The target is a nucleotidyl transferase AbiEii/AbiGii toxin family protein from Xanthomonadaceae.

Target sequence: MFSRPHHQRIETLLQGLDASFLADCGCYFAGGTAIALQLGEFRRSDDIDFVCASVEGYRRLREAVFAKGFEALAKRALPLLRPIRADQYGVRCVLGDAQAPVKFEIVREARIALTPGKERIGGVLLLSREDLFAEKLLANTDRGLDRSTLHRDLIDLLVMQMHWGPIPDAAWRKAREAYGESVDKALGQVSELLRQPARLRECLEAMDCDAGTRAALEAQLLGSH

Starting minibinder sequence: ENFEYAKRRLENLWKRYREYLGPHQEELRRLVNAVETLDEIDRLYERIRRLKDEEERKWVYGE

In silico complex, binder last:
């Protein structure tokens, strides 16, 4: 299915998860990897991120992890490099091995209401497209100015719009209800940083962005001077 | 930037990363609750982010 080796490893790991249990708990596949895999693997993404939409589902998830550890989330044995940890805000571990670690996280999303999508990758249910946009608006507000992120949250938002159209009104409303005008300010600030040709080039190279997507981003950000 | 939204963002950052903060967890919670300026918010954001990145790296790679 996927062409990049690290995305193939991620798909194999996803196939080993208990998709029914995760969905029953309100946990949906999200974040940069869910986006990259839906958008033609335009960039490398190395982590597995879920968001949990349900207070009760998250409680059930924590209880299961407390009782069984990672086995609660899996329908077969998976390579577990770091043991699972859970607290009131999230669950995390590292899958894979020392040469190819895959960070795994489930975050209890309490800032906005979430809905599942209708599609699956590796058997797990995706977050809705609307809420993938909302989550990326929030992530850019949280961390978009941090150089260590490669500004990937805004880059992802731009590529999502190239494939799926404008950010939905509902996604804007959810993000602004949580963070108000900070959403818009962060978008402007990170956009300004990415209009620096050297910065944009460095970020796109570091995330292994494909040539076609890189050309489109450069045209959009640098051609709008 | 509106101070109340910036403070809410910082509070949510602490909540999300608190288990990476180790012995600094409670001190940082008190500092986050007590912020009065956007400059203080920026400084605490950077401190929390750097602690999280360092502790996460140790956790992934076994220190």
């Amino acid at each position: 299915m996927f062409s990049r080796p690290h995305h193939q490893r991620i798909e194999t790991l996803l196939q080993g998860l208990d998709a029914s249990f995760l969905a029953d708990c309100g946990c949906y596949f999200a974040g940069g990897t869910a986006i990259a895999l839906q958008l033609g693997e335009f960039r490398r993404s190395d982590d597995i991120d879920f968001v949990c939409a349900s207070v009760e589902g998250y409680r059930r998830l924590r209880e299961a992890v407390f009782a069984k550890g990672f086995e609660a989330l899996a329908k077969r044995a998976l390579p577990l490099l770091r043991p699972i940890r859970a607290d009131q805000y999230g669950v995390r571990c590292v899958l894979g091995d020392a040469q190819a670690p895959v960070k795994f996280e489930i975050v209890r999303e309490a800032r906005i209401a979430l809905t599942p999508g209708k599609e699956r990758i590796g058997g797990v249910l995706l977050l809705s497209r609307e809420d993938l946009f909302a989550e990326k608006l929030l992530a850019n507000t949280d961390r978009g100015l941090d150089r260590s992120t490669l500004h990937r949250d805004l880059i992802d938002l731009l590529v999502m719009q190239m494939h799926w159209g404008p950010i939905p009104d509902a996604a804007w409303r959810k993000a602004r209800e949580a963070y108000g005008e900070s959403v818009d300010k962060a978008l402007g600030q990170v956009s300004e940083l990415l209009r620096q040709p050297a910065r944009l080039r460095e970020c796109l190279e570091a995330m292994d962005c494909d040539a076609g997507t890189r050309a489109a981003l450069e045209a959009q950000l640098l051609g709008s001077h | 930037e509106n101070f109340e939204y910036a403070k809410r963002r910082l509070e949510n950052l602490w909540k999300r990363y608190r288990e990476y903060l180790g012995p600094h967890q409670e001190e940082l919670r008190r500092l986050v609750n007590a912020v009065e300026t956007l400059d203080e918010i920026d400084r605490l954001y950077e401190r929390i982010r750097r602690l999280k990145d360092e502790e996460e790296r140790k956790w992934v790679y076994g220190e």

Every structure and outcome here comes from computation, and none has been measured.

The first candidate, Y5R, ranks far worse than the starting design, which remains the parent sequence. In binder helix 1, Y5 lies across target A178, Y179 and G180, whereas arginine keeps only the G180 contact. A broad ring probably covers this helix end better than a flexible, charged chain can.

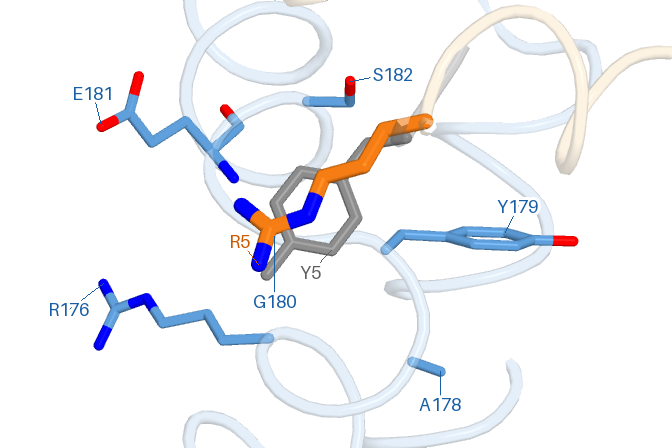
Y5R beside target A178, Y179 and G180, with the old side chain in gray, the new one in orange and target residues in blue. The close-ups each come from a single predicted structure, whose polar contacts are dashed; the text goes by what most predictions agree on, which may be fewer bonds.

Y20D, further along helix 1, is predicted to impair binding. The tyrosine rests against target R92 and hydrogen bonds to it. Aspartate forms salt bridges with target R85 and R92 but loses that packing, suggesting that matching the charge is a poor substitute for the ring.

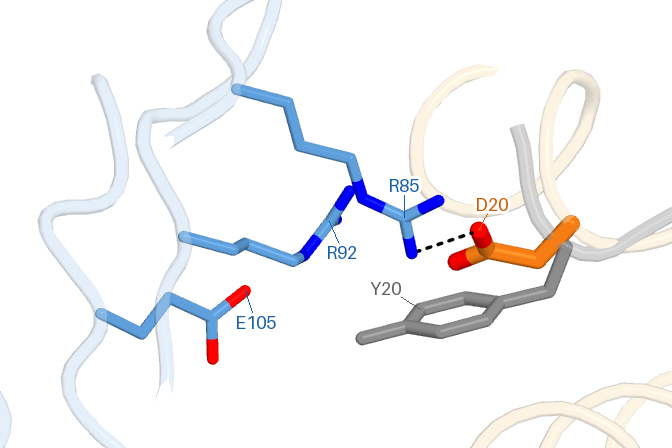
Y20D with target R85, R92 and E105.

Y20Q also underperforms in silico. Glutamine stays against target R92 but loses the hydrogen bond, and neighbouring binder E19 loses its packing with the same arginine, as it does with Y20D. Tyrosine's combination of a flat face and a polar tip seems hard to replace.

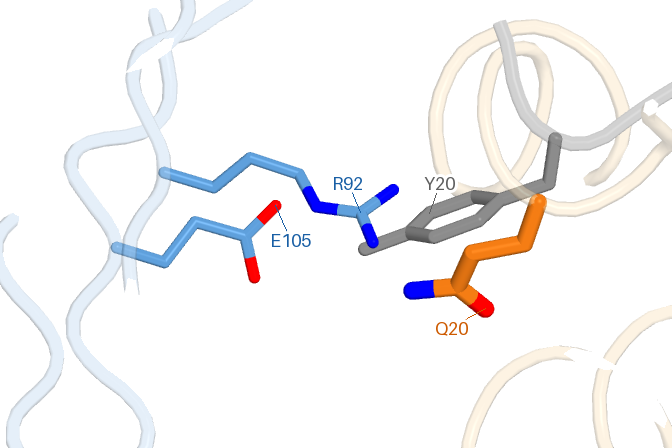
Y20Q near target R92 and E105.

The combination Y5V/K15Y/V60F ranks far worse. In the parent sequence, these positions meet target A178 to G180, Y89, and P101 and K103, respectively. The candidate cannot be placed reliably on the target, so there are no new contacts to interpret. Losing binder Y5 is a plausible cause, but the effects cannot be separated.

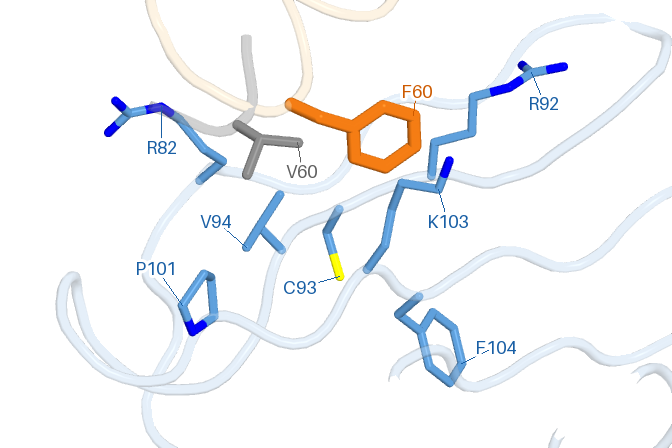
V60F with surrounding target residues, including V94, P101 and K103.

Y5Q is predicted to impair binding severely. Where tyrosine sits firmly on target A178 to G180, glutamine only grazes the stretch from Y179 to S182, and binder R9 loses its contact with target Y179 too. Taken with Y5R, this points to a need for the ring, since a neutral replacement also fares badly.

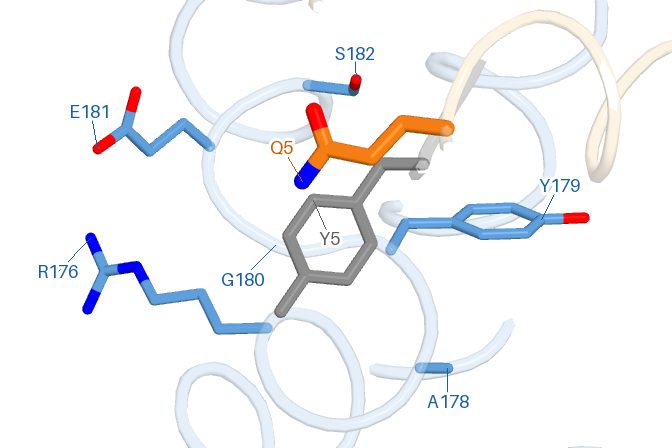
Y5Q alongside target residues A178 to S182.

With R9W in helix 1, the candidate underperforms by a wide margin in silico. Arginine lies along target T141, D142 and Y179. Tryptophan hydrogen bonds to the backbone of the first two but keeps its packing only with D142. Binder E1 and Y45 also lose hydrogen bonds, and binder Y5 loses target A178, so the bulky indole may be unsettling the surrounding interface.

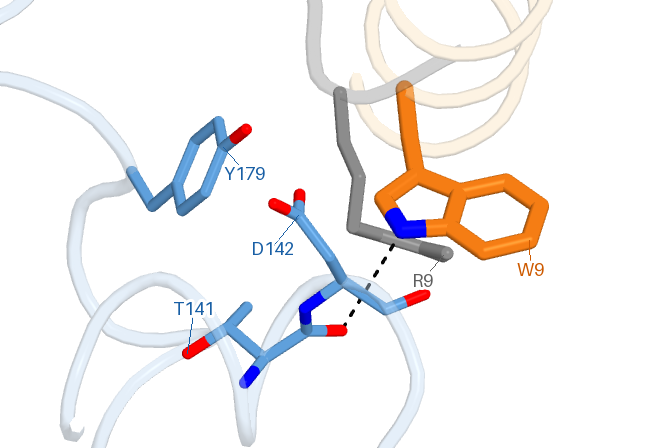
R9W with target T141, D142 and Y179.

E1S leaves the ranking about the same and is not carried forward. The binder's N-terminal glutamate hydrogen bonds to target S182 and touches K185, while serine finds no lasting partner. Those terminal contacts appear dispensable, at least with a small polar replacement.

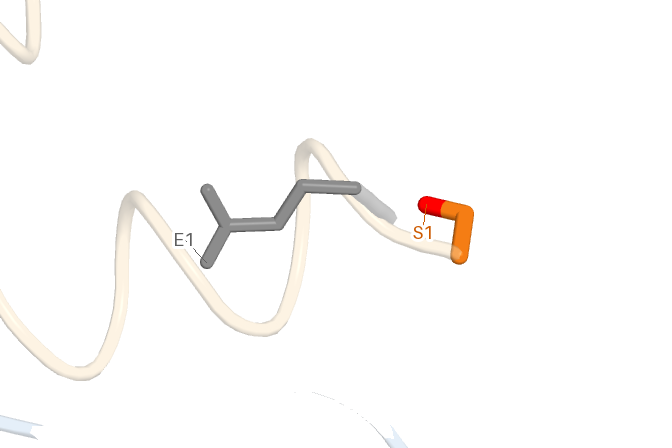
E1S, with the old binder superimposed on the new pose and no target residue near enough to draw.

R18Y in helix 1 is predicted to improve binding and becomes part of the parent sequence. Arginine forms a salt bridge with target D87 and touches Y89. Tyrosine gives up the salt bridge and lies against both residues, while binder W14 also comes into contact with target Y89. The resulting aromatic cluster probably offers more than the ion pair, which has to compete with water.

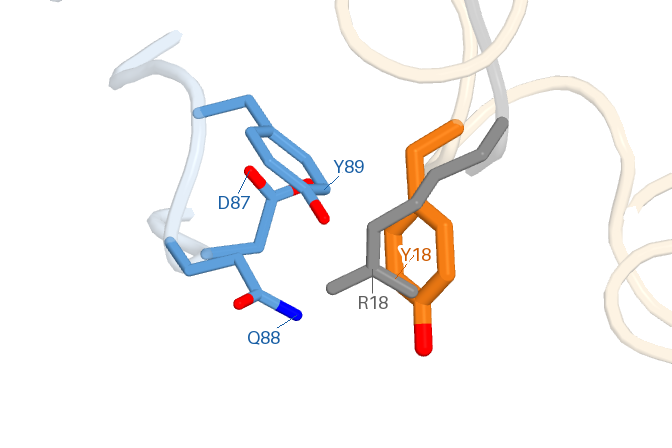
R18Y next to target D87, Q88 and Y89.

In helix 3, R49L ranks about level with the new parent sequence and is not kept. Leucine preserves the contact with target D146 but cannot form arginine's salt bridge. New hydrogen bonds elsewhere, from binder Y20 to target E105 and binder D53 to target S148, may compensate, or the bridge may simply contribute little.

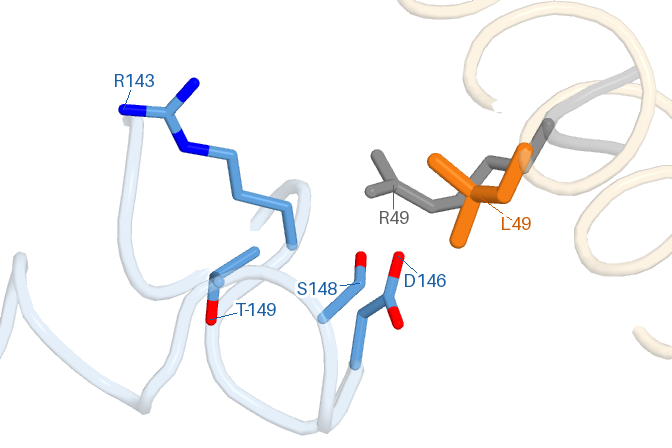
R49L among target R143, D146, S148 and T149.

On its own, the helix 1 change K15Y ranks worse. Like lysine, the tyrosine touches target Y89, and it adds a hydrogen bond to target R108. However, binder W14 loses target Y89 and binder Y18 loses target D87, both contacts that arrive with R18Y. Another ring here may crowd the cluster.

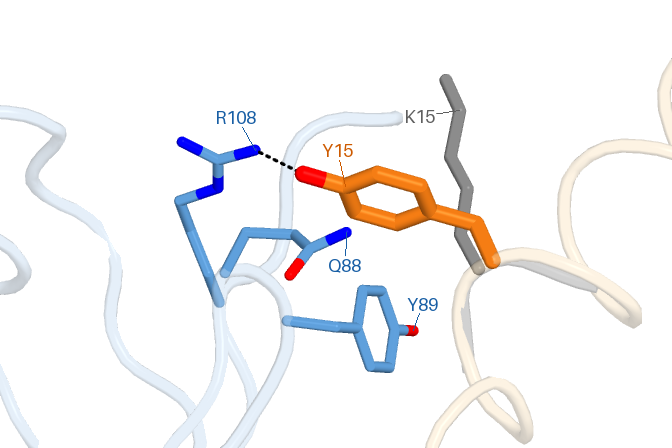
K15Y with target Q88, Y89 and R108.

Y5G/R9Y/V60D underperforms heavily in silico, and the prediction gives no dependable binding arrangement. The changes remove the ring covering target A178 to G180, replace the arginine lying along target T141 and Y179, and put a carboxylate where valine meets target P101 and K103. Glycine could also destabilize helix 1. Any of these might contribute, and none can be singled out.

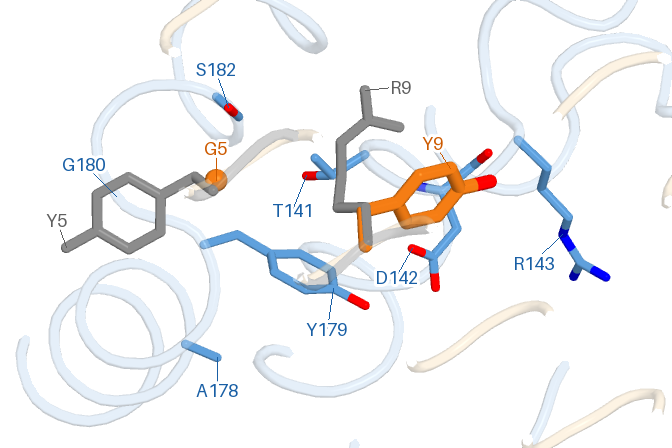
R9Y and Y5G, overlaid on the parent sequence's pose, near target T141, D142, A178, Y179 and G180.

The E19F candidate outperforms the parent sequence in silico and replaces it. This helix 1 glutamate forms salt bridges with target R85 and R92, but it also sits close to the negative charge of target D87. Phenylalanine rests against both arginines, and binder Y20 gains a hydrogen bond to target E105. The likely benefit is that the ring removes the repulsion while still giving the arginines a favourable surface to lie on.

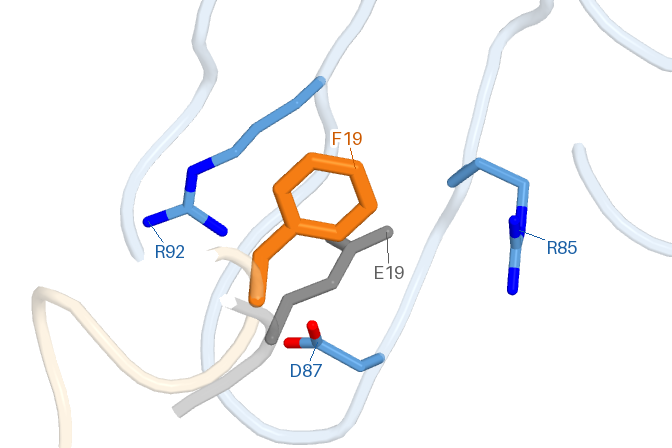
E19F beside target R85, D87 and R92.

D53R in helix 3 makes little difference to the ranking, so the parent sequence stands. Aspartate only skims target S148, whereas arginine reaches target D146 to form a salt bridge. That looks attractive, and the contacts do not explain why it brings no clear gain.

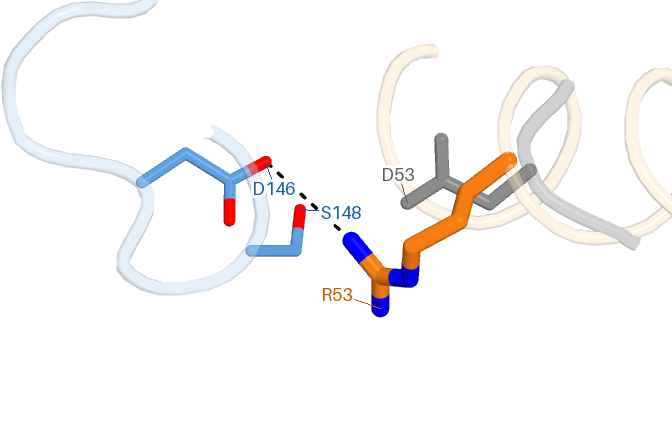
D53R with target D146 and S148.

R9K is essentially neutral in silico and is not adopted. Lysine loses the hydrogen bond to the backbone of target T141 but still lies along T141 and Y179. Set against R9W, this suggests that a long, flexible, positive side chain matters more here than that particular hydrogen bond.

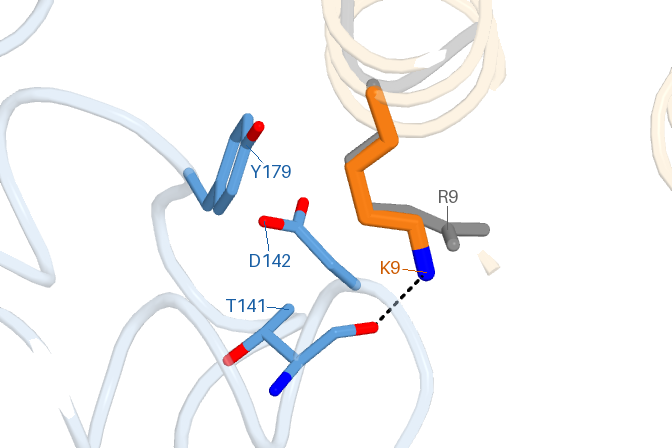
R9K near target T141, D142 and Y179.

E1H/R9D/Y20A is predicted to impair binding greatly. Histidine loses the hydrogen bond to target S182, and aspartate picks one up there, keeping target Y179 but leaving T141. Alanine scarcely reaches target R92 and cannot hydrogen bond to E105. Although unchanged, binder Y5 loses its whole footing on target A178 to G180, which may explain much of the drop without showing which change is responsible.

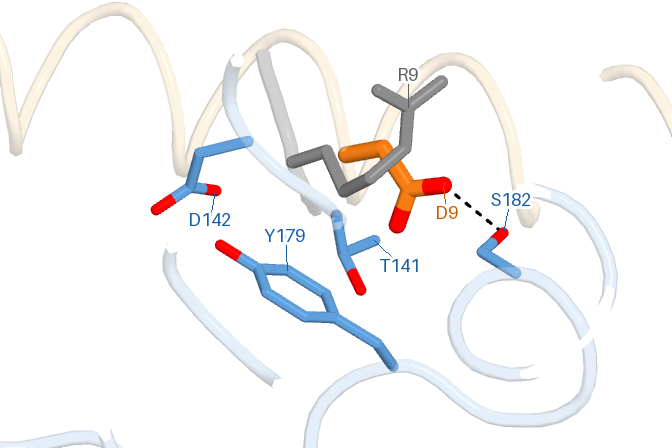
R9D with target T141, D142, Y179 and S182.

E1M ranks worse than the parent sequence. Methionine trades the hydrogen bond to target S182 for a glancing contact with target L145, and binder Y5, R9 and N12 lose packing with target A178, T141 and R111, respectively. Because serine is tolerated here, a shift in helix 1 is a likelier explanation than the loss of glutamate itself.

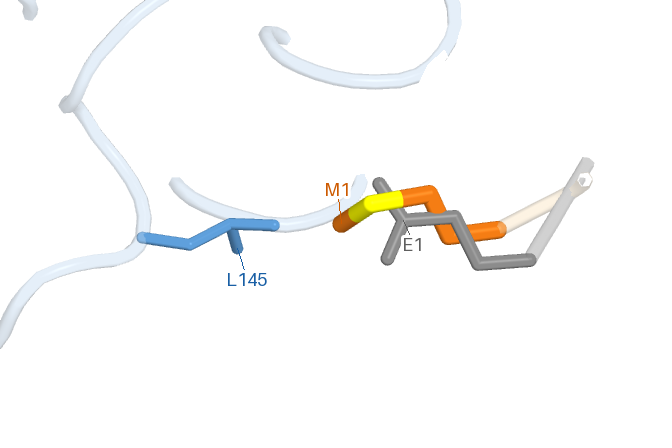
E1M near target L145, with the old binder superimposed on the new pose.

Y45T/R49M/D53R, all in helix 3, is predicted to improve binding and is kept. Threonine gives up tyrosine's hydrogen bonds to target D146 and the D142 backbone. Methionine lies against target R143 and D146, while the salt bridge to D146 passes from binder position 49 to R53, which also hydrogen bonds to target S148. D53R alone is neutral, as is R49L in an earlier parent sequence, so the changes may cooperate, perhaps by leaving a single arginine to pair with D146. No one change can take the credit.

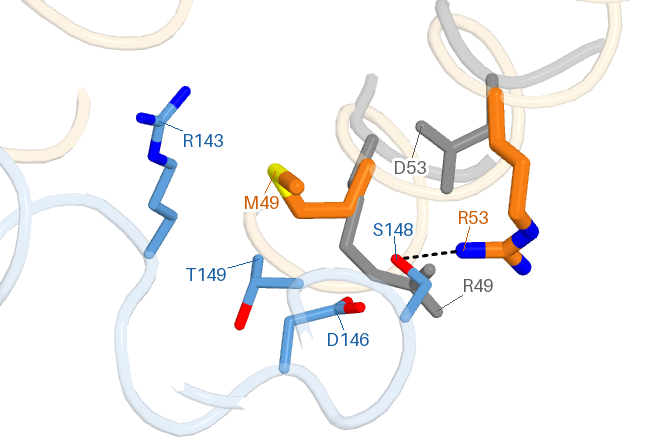
R49M and D53R with target R143, D146, S148 and T149.

The best design overall carries R18Y/E19F/Y45T/R49M/D53R. It ranks far better than the starting design, and its interface is predicted with confidence.

Final sequence: ENFEYAKRRLENLWKRYYFYLGPHQEELRRLVNAVETLDEIDRLTERIMRLKREEERKWVYGE

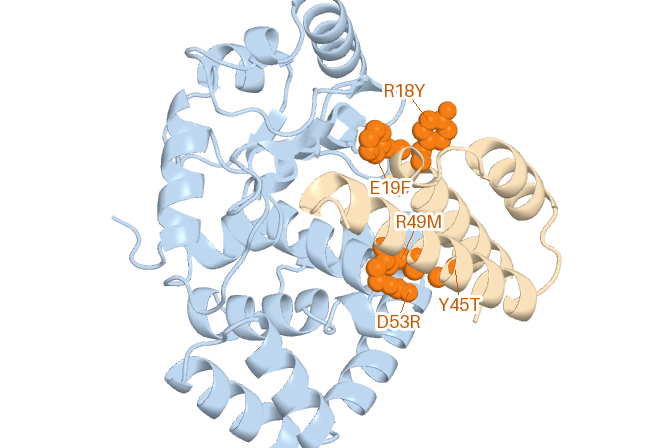
The whole final complex, with the target in pale blue, the binder in pale orange and side chains that differ from the start as orange spheres.

For this target, the predictions favour aromatic side chains at specific places along binder helix 1. Y5 covers target A178 to G180, and every candidate that replaces it ranks far worse. Binder Y18, F19 and Y20 meet the target patch formed by R85, D87, Y89 and R92, where rings outperform the charged alternatives tried, even though those make salt bridges. Binder position 9 does best with arginine or lysine against target T141 and Y179, and position 1 accepts glutamate or serine.

On helix 3, the predictions favour T45, M49 and R53 as a set, supplying nonpolar contact near target R143 and a positive partner for D146. Binder E56 pairs with target K103, and binder W59, V60 and Y61 cover the area around target V94 and P101, although no candidate tests these positions individually.

The changes to avoid, by these predictions, are flexible polar residues at binder position 5, aspartate or glutamine at 20, tryptophan at 9, tyrosine at 15 and methionine at 1. A new hydrogen bond or salt bridge is generally a poor trade here when it costs packing that the binder already has.